# Substitutions in a minibinder against a bacterial phosphoribosyl transferase domain

The binder covers a surface of loops and adjoining helices on a bacterial phosphoribosyl transferase domain-containing protein. Small and hydrophobic residues there offer nonpolar contact, while acidic and basic side chains among them offer charged partners.

Target sequence: MSMFAQQTHLFRDRQHAGQELAEALLPLADEHPLVLALPRGGVPVAFEVARQLKAQLDLVLVRKIGAPGNEELALGAVVDGAEPQWVVNQGLLRQLNPPESWFDEEMQRQLVELERRRRQYCGNRPAPKVAERCVIVVDDGIATGATARAALKGLARAGARHLVLAVPVGPRDVIEALREEVDELICLAMPEPFIGVGLHYANFEQTSDEAVIDLLQRAAGFAEASD

Starting sequence of the 83-residue helical minibinder: SKFKDFEDKFERLEFINTFVFKLYEARDPNNPEALQRVQKLLAAVNKDPEVIKEIVEKMKKRFANEPEEFLEKQQLFLNILSQ

A model of the two together, with the target as the first chain:
Amino acid sequence: MSMFAQQTHLFRDRQHAGQELAEALLPLADEHPLVLALPRGGVPVAFEVARQLKAQLDLVLVRKIGAPGNEELALGAVVDGAEPQWVVNQGLLRQLNPPESWFDEEMQRQLVELERRRRQYCGNRPAPKVAERCVIVVDDGIATGATARAALKGLARAGARHLVLAVPVGPRDVIEALREEVDELICLAMPEPFIGVGLHYANFEQTSDEAVIDLLQRAAGFAEASD
Amino acid sequence: SKFKDFEDKFERLEFINTFVFKLYEARDPNNPEALQRVQKLLAAVNKDPEVIKEIVEKMKKRFANEPEEFLEKQQLFLNILSQ
């Protein structure tokens, strides 16, 4: 068995993964894409994509809605934007039948938290317009795909013209299921067995809120440099 | 009640993957609540035989290179099912 076949790390760090992802995304540069990172870990990856494509970088924020008394069971999610979007598991909602007041209150709580997080990272800058844009959603990897799928469905409902998911690593079964949600999907590696996102990186340190803010500020001129 | 309430193919896959990831954590002595979370997840779907079959298949793939871990996690899963 070759030495390469026994390696447990596909990428040195998120910067390395982002550089490789950007190379795969170069054909989309002429579409003037909007690169949207899933925070926090997707931001360093998306930064490298936006830098190389000379593209606008922003965030897509997602808040999961867990079932009452069972947070691990996802009932749905809310996605931020100029008009927040909902994704709901209608079958589970019908089965669990939570009080309507609980659902409305939970929705409002998550919307407030979405606004707070966007202000924290982006200040008073308005959410970017997604309608009629080529949109590239980026994360550092896919595990269950729940957050990515919610973002994709929300962005499709917001009118993205060409919707792309780009990630360095994920499990084959989830990646193949997500292809139905997008116009294009780029996944650099689908290791078998899939161990988990971080286990395929040599360095997978937590991305801080300060790092997110810094990278967004540094990216502010990327699209202007395309003249 | 059957797992057909996950009529969306992706939501079914998401549940199975979440369950297998959490089962990996369930014997962690530093996280005694992990077992309880897995038990609650399984209870929510009435132990549908098709879901159980898919969980076992996902475990086989996840632990393909770790046969002792597979057997240990399979036994844990069977113990949870018996409750």

In the starting complex, binder helix 1 lies across target residues Ala143 to Ala146 and also reaches Leu73, Asn89 and Val174. Helix 2 meets the target loop carrying Glu72 and Leu73, helix 3 touches target Asp173 and Ile195, and the binder's N-terminal loop rests against target Leu92 and Gln95.

All structures and outcomes here are computed, so experiments could show different effects. Each mutant is built on and compared with the reference, meaning the best design up to that point.

## 1. F15D

The F15D mutant ranks far lower than the starting design. Binder Phe15, in helix 1, lies against target Leu73, whereas the mutant has no reliably modelled binding mode. A short, charged aspartate probably makes a poor neighbour for leucine, supplying little nonpolar surface and being costly to remove from water.

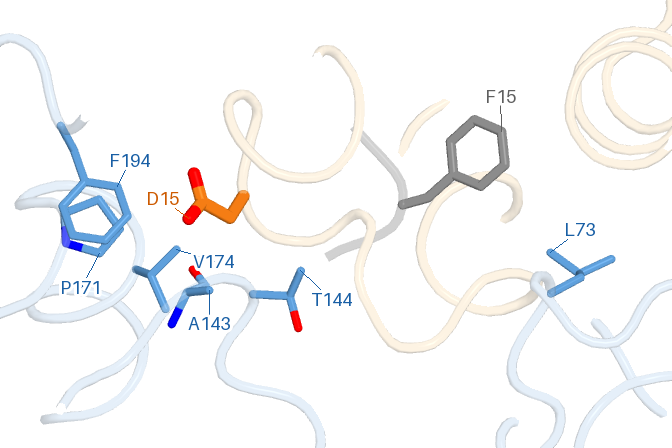
F15D overlaid on the reference pose, with the old side chain gray, the new one orange and target residues, including Leu73, Thr144 and Phe194, blue. Throughout, dashed lines are the polar contacts of just the one model drawn; the description keeps to bonds found in a majority of the models.

## 2. D5G

The D5G mutant ranks higher and becomes the reference. In the binder's N-terminal loop, Asp5 rests against target Gln95, while Gly5 hydrogen-bonds to that residue through its own backbone. Binder Asn17 also gains contact with target Thr144. Glycine permits backbone angles unfavorable to other residues, which may help the loop settle against the target.

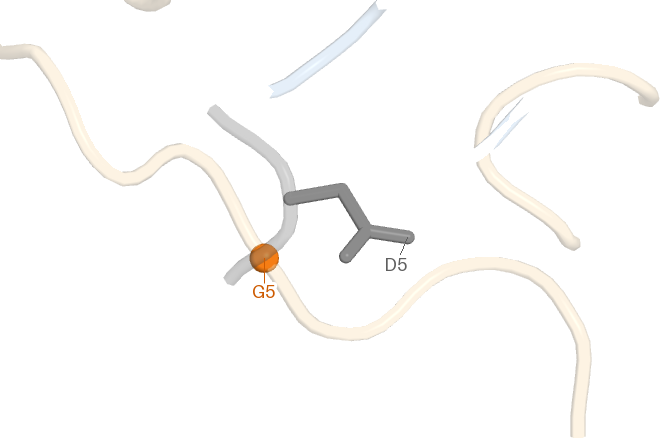
D5G, with the previous binder overlaid on the new pose.

## 3. R62K/Q74V

Together, R62K/Q74V are predicted to weaken binding greatly. Binder Arg62, in helix 3, contacts target Ile195 and hydrogen-bonds to its backbone, while Gln74, in binder helix 4, has no persistent target partner. The mutant cannot be placed with confidence. Lysine may fail to reproduce arginine's interactions, or valine may destabilize its helix, but the pair does not separate these explanations.

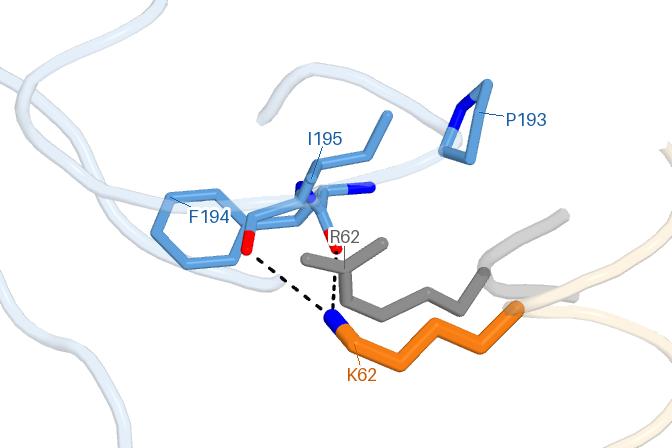
R62K beside target Pro193, Phe194 and Ile195.

## 4. K58H/K61E

The helix 3 mutant K58H/K61E ranks lower than the reference. Binder Lys58 forms a salt bridge with target Asp173, which His58 replaces with a hydrogen bond and close contact. Binder Lys61 only grazes target Pro193, and Glu61 makes no lasting contact. Other contacts rearrange, with binder Tyr24 reaching target Ile195 and binder Phe6 leaving target Leu92. Losing the charge pair is a plausible cause, although neither substitution is tested alone.

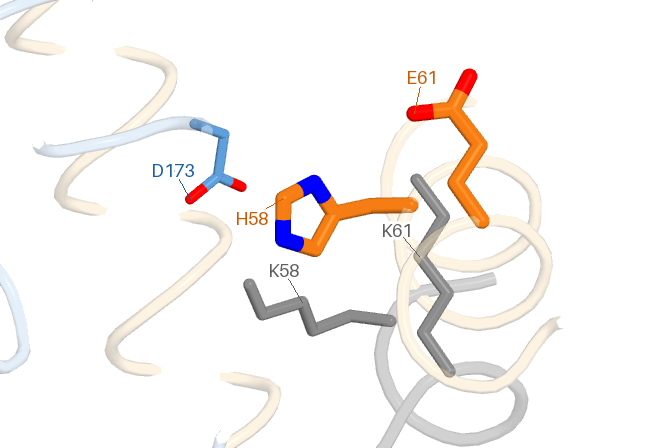
K58H/K61E with target Asp173.

## 5. K22G/R37Y

With K22G/R37Y, the design ranks much lower. Binder Lys22 in helix 1 and Arg37 in helix 2 both touch target Glu72, the lysine through a salt bridge. No dependable complex emerges for the mutant. Removing positive charge around this glutamate is probably unfavorable, and glycine may also loosen helix 1.

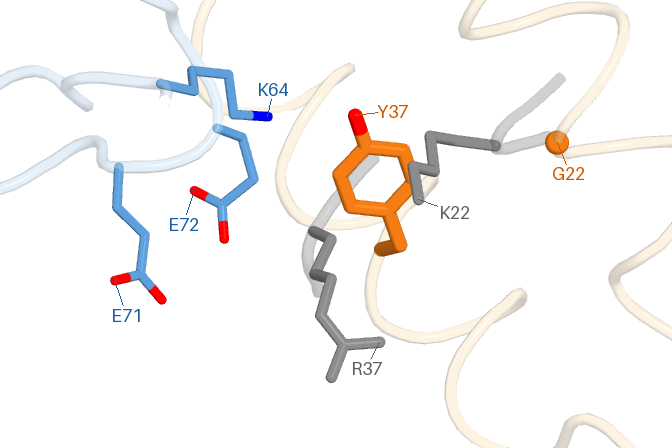
K22G/R37Y near target Lys64, Glu71 and Glu72.

## 6. N17Q

N17Q is predicted to weaken binding sharply. Binder Asn17, in helix 1, sits against target Thr144, and the mutant's placement is uncertain. Glutamine keeps the amide and adds only a methylene group. The extra length may be awkward in this reference, but the contacts do not explain so large an effect.

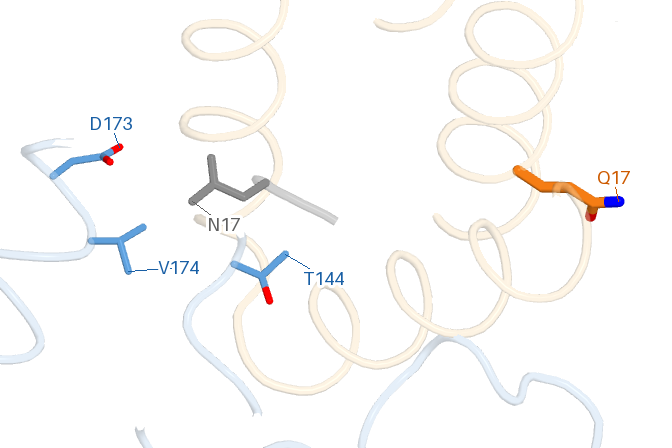
N17Q overlaid on the reference pose, with target Thr144, Asp173 and Val174.

## 7. F3T/F21K

The F3T/F21K mutant ranks far below the reference. Binder Phe3, in the N-terminal loop, only brushes target Leu92 and Gln95, whereas Phe21 in helix 1 lies against target Ala143 and Thr144. The mutant adopts no convincing bound arrangement. Putting a charge in place of the more engaged ring seems the likelier cause, though F3T may contribute.

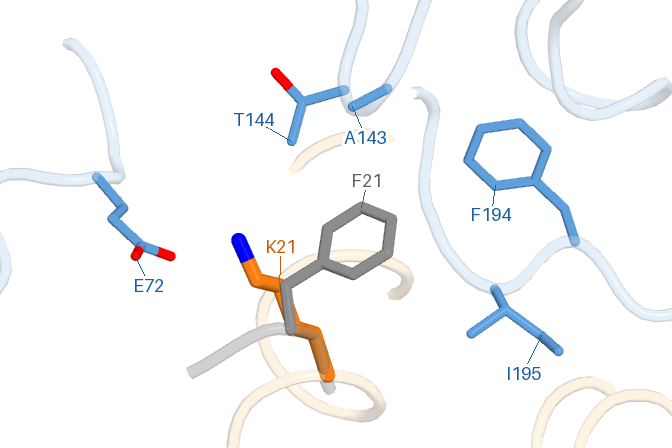
F21K among target residues including Ala143, Thr144 and Phe194.

## 8. F3L/L13F

Combining F3L/L13F gives a much lower rank. Binder Leu3 makes no stable target contact. In helix 1, Leu13 touches target Asp173, but the larger Phe13 meets target Val174 and Ala177 instead. The binder shifts, separating its Phe10 from target Gly145 and Ala146 and reducing contact between its Lys22 and target Glu72. The ring may be displacing helix 1, although its effect is not isolated.

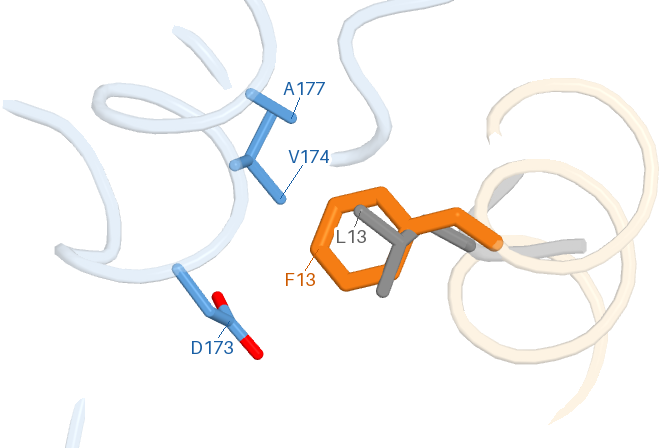
L13F beside target Asp173, Val174 and Ala177.

## 9. L41Y

L41Y is predicted to weaken binding substantially. Binder Leu41, in helix 2, fits against target Glu72 and Leu73, and with tyrosine there the complex is no longer modelled with confidence. The bulky ring, its hydroxyl or both may be hard to accommodate against this loop.

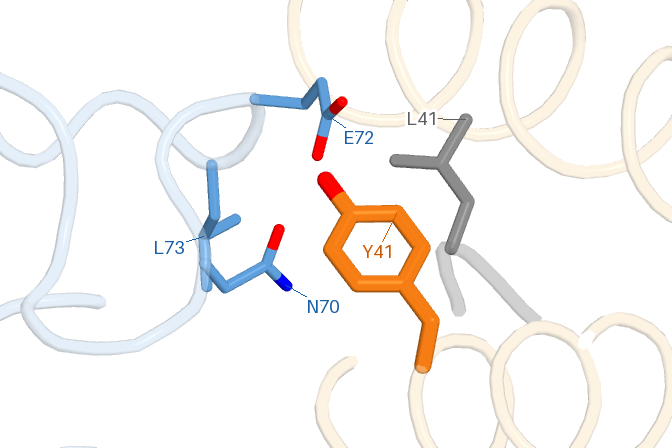
L41Y with target Asn70, Glu72 and Leu73.

## 10. L41F

At the same position, L41F also ranks far lower. Binder Phe41 keeps contact with target Glu72 but loses Leu73, which binder Ala44 now touches. Among other rearrangements, binder Phe6 leaves target Leu92 and binder Phe10 trades target Ala146 for Ala177. Since phenylalanine lacks tyrosine's hydroxyl, the shared difficulty is more likely the size and flat shape of the ring.

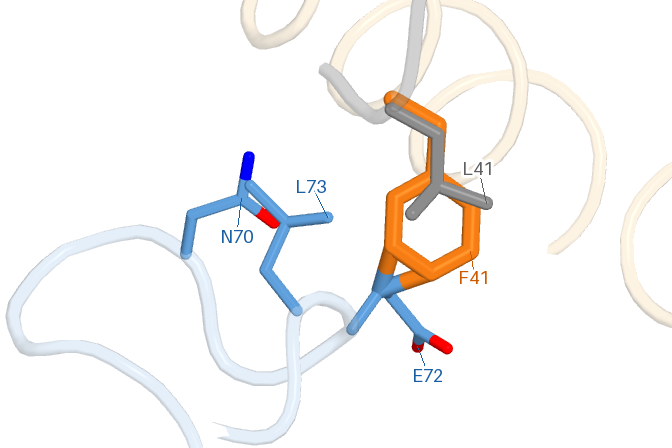
L41F with target Asn70, Glu72 and Leu73.

## 11. E11Y/K60R

E11Y/K60R is predicted to strengthen binding, and both substitutions join D5G in the reference. In helix 1, binder Glu11 touches target Asn89. Tyr11 keeps that contact, lies against target Ala74 and hydrogen-bonds to the alanine's backbone. Position 60, in binder helix 3, has no consistent target contact with either side chain.

Elsewhere, binder Phe3 gains target Leu73 and binder Lys4 gains target Gly91 and Gln95, while binder Phe6, Phe10 and Lys22 lose some contact. Tyrosine's combination of nonpolar surface and a hydrogen-bonding hydroxyl could explain the gain, but an indirect contribution from Arg60 cannot be excluded.

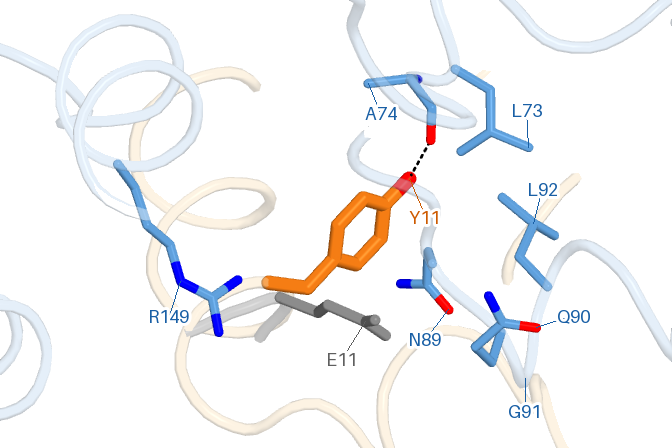
E11Y among target residues including Leu73, Ala74 and Asn89.

## 12. E14L

The E14L mutant ranks far lower than the new reference. Binder Glu14, in helix 1, touches target Ala146, and the mutant has no well-defined position on the target. Leucine would seem a reasonable neighbour for alanine, so this contact does not explain the result.

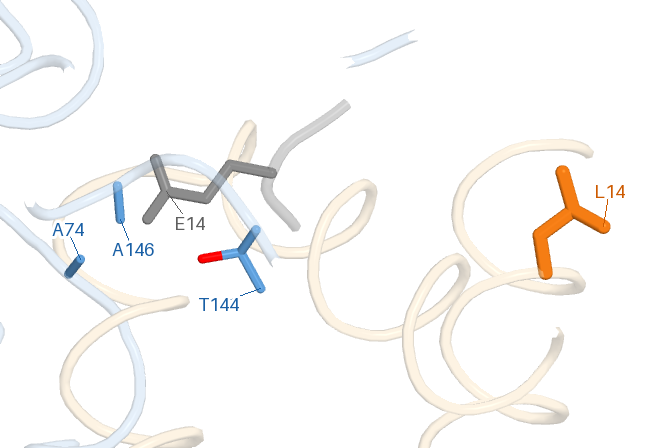
E14L overlaid on the reference pose, with target Ala74, Thr144 and Ala146.

## 13. N17Q

Repeated on the current reference, N17Q ranks about the same and is not carried forward. Binder Gln17 preserves the contact with target Thr144 and adds a hydrogen bond to the backbone of target Ala143, without evident benefit. This mutant differs from the earlier N17Q mutant only by E11Y/K60R, suggesting that tolerance of the longer amide depends on the surrounding sequence.

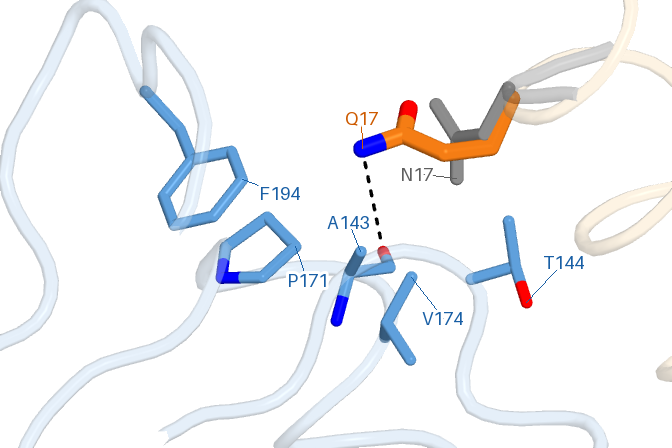
N17Q near target residues including Ala143, Thr144 and Val174.

## 14. F10S

F10S is predicted to weaken binding severely. Binder Phe10, in helix 1, spans target Gly145, Arg149, Val174, Ala177 and Leu178. Ser10 retains only Arg149, to which it hydrogen-bonds, and binder Tyr11 also gains contact with that arginine. These additions apparently cannot replace the burial of a large ring against a mostly nonpolar patch.

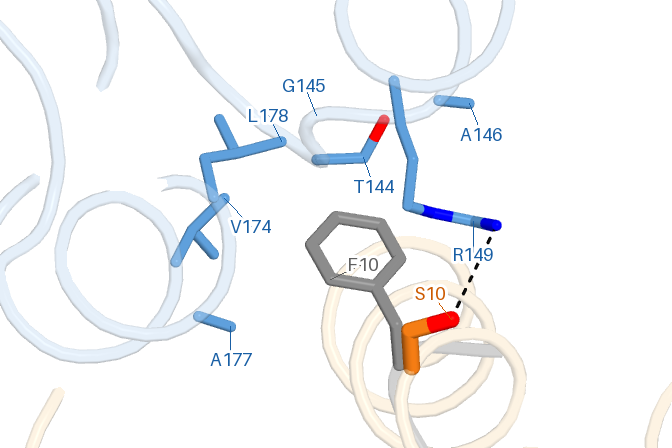
F10S among target residues including Gly145, Arg149, Val174 and Leu178.

## 15. R62F

R62F leaves the rank essentially unchanged, so the reference keeps arginine. Binder Phe62 still lies against target Ile195 but lacks the hydrogen bond to its backbone. Binder Tyr24 gains contact with Ile195, and at target Glu72, binder Lys22 regains close contact while binder Arg37 loses both its contact and its salt bridge. These changes may offset one another. Positive charge at position 62 thus appears dispensable here, and a lost hydrogen bond alone is a doubtful explanation for R62K/Q74V.

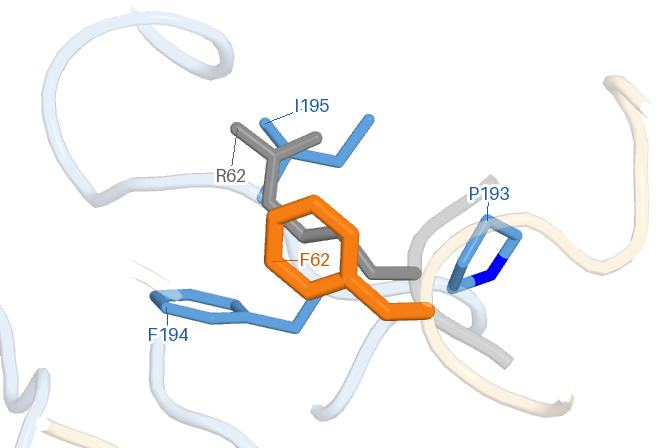
R62F beside target Pro193, Phe194 and Ile195.

## Final design and target preferences

The best design is D5G/E11Y/K60R, which ranks far higher than the start and has a confidently predicted interface.

Final sequence: SKFKGFEDKFYRLEFINTFVFKLYEARDPNNPEALQRVQKLLAAVNKDPEVIKEIVEKMRKRFANEPEEFLEKQQLFLNILSQ

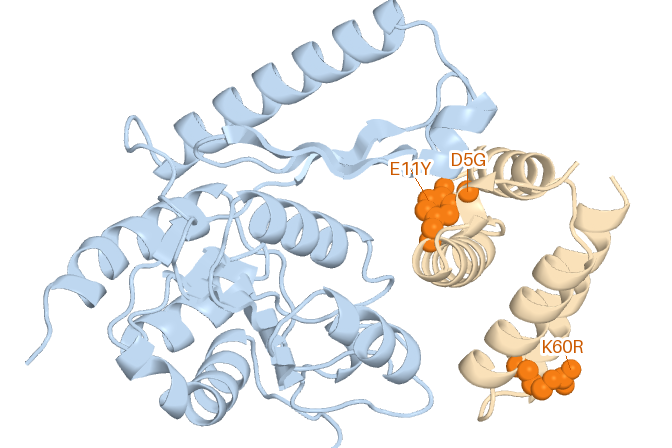
The final complex, with the target pale blue, the binder pale orange and side chains that differ from the start as orange spheres.

The predictions favor an aromatic face on binder helix 1, with Phe10 against the target patch around Val174 and Leu178, and Phe15 against target Leu73. Paired substitutions lend less direct support to binder Phe21 at target Ala143 and Thr144, and to binder Tyr11 at target Ala74 and Asn89. Elsewhere on the binder, they favor glycine at loop position 5, glutamate over leucine at 14 and an aliphatic leucine at 41.

Complementary charges surround these contacts in the model: binder Lys22 and Arg37 pair with target Glu72, and binder Lys58 with target Asp173. In the final background, binder position 17 accepts either amide side chain, and position 62 accepts arginine or phenylalanine.

The predictions argue against small polar or charged replacements for binder Phe10 and Phe15, and against aromatic rings at position 41. More tentatively, they disfavor extra bulk at binder position 13, a charge at 21 and removal of the basic side chains facing target Glu72 and Asp173.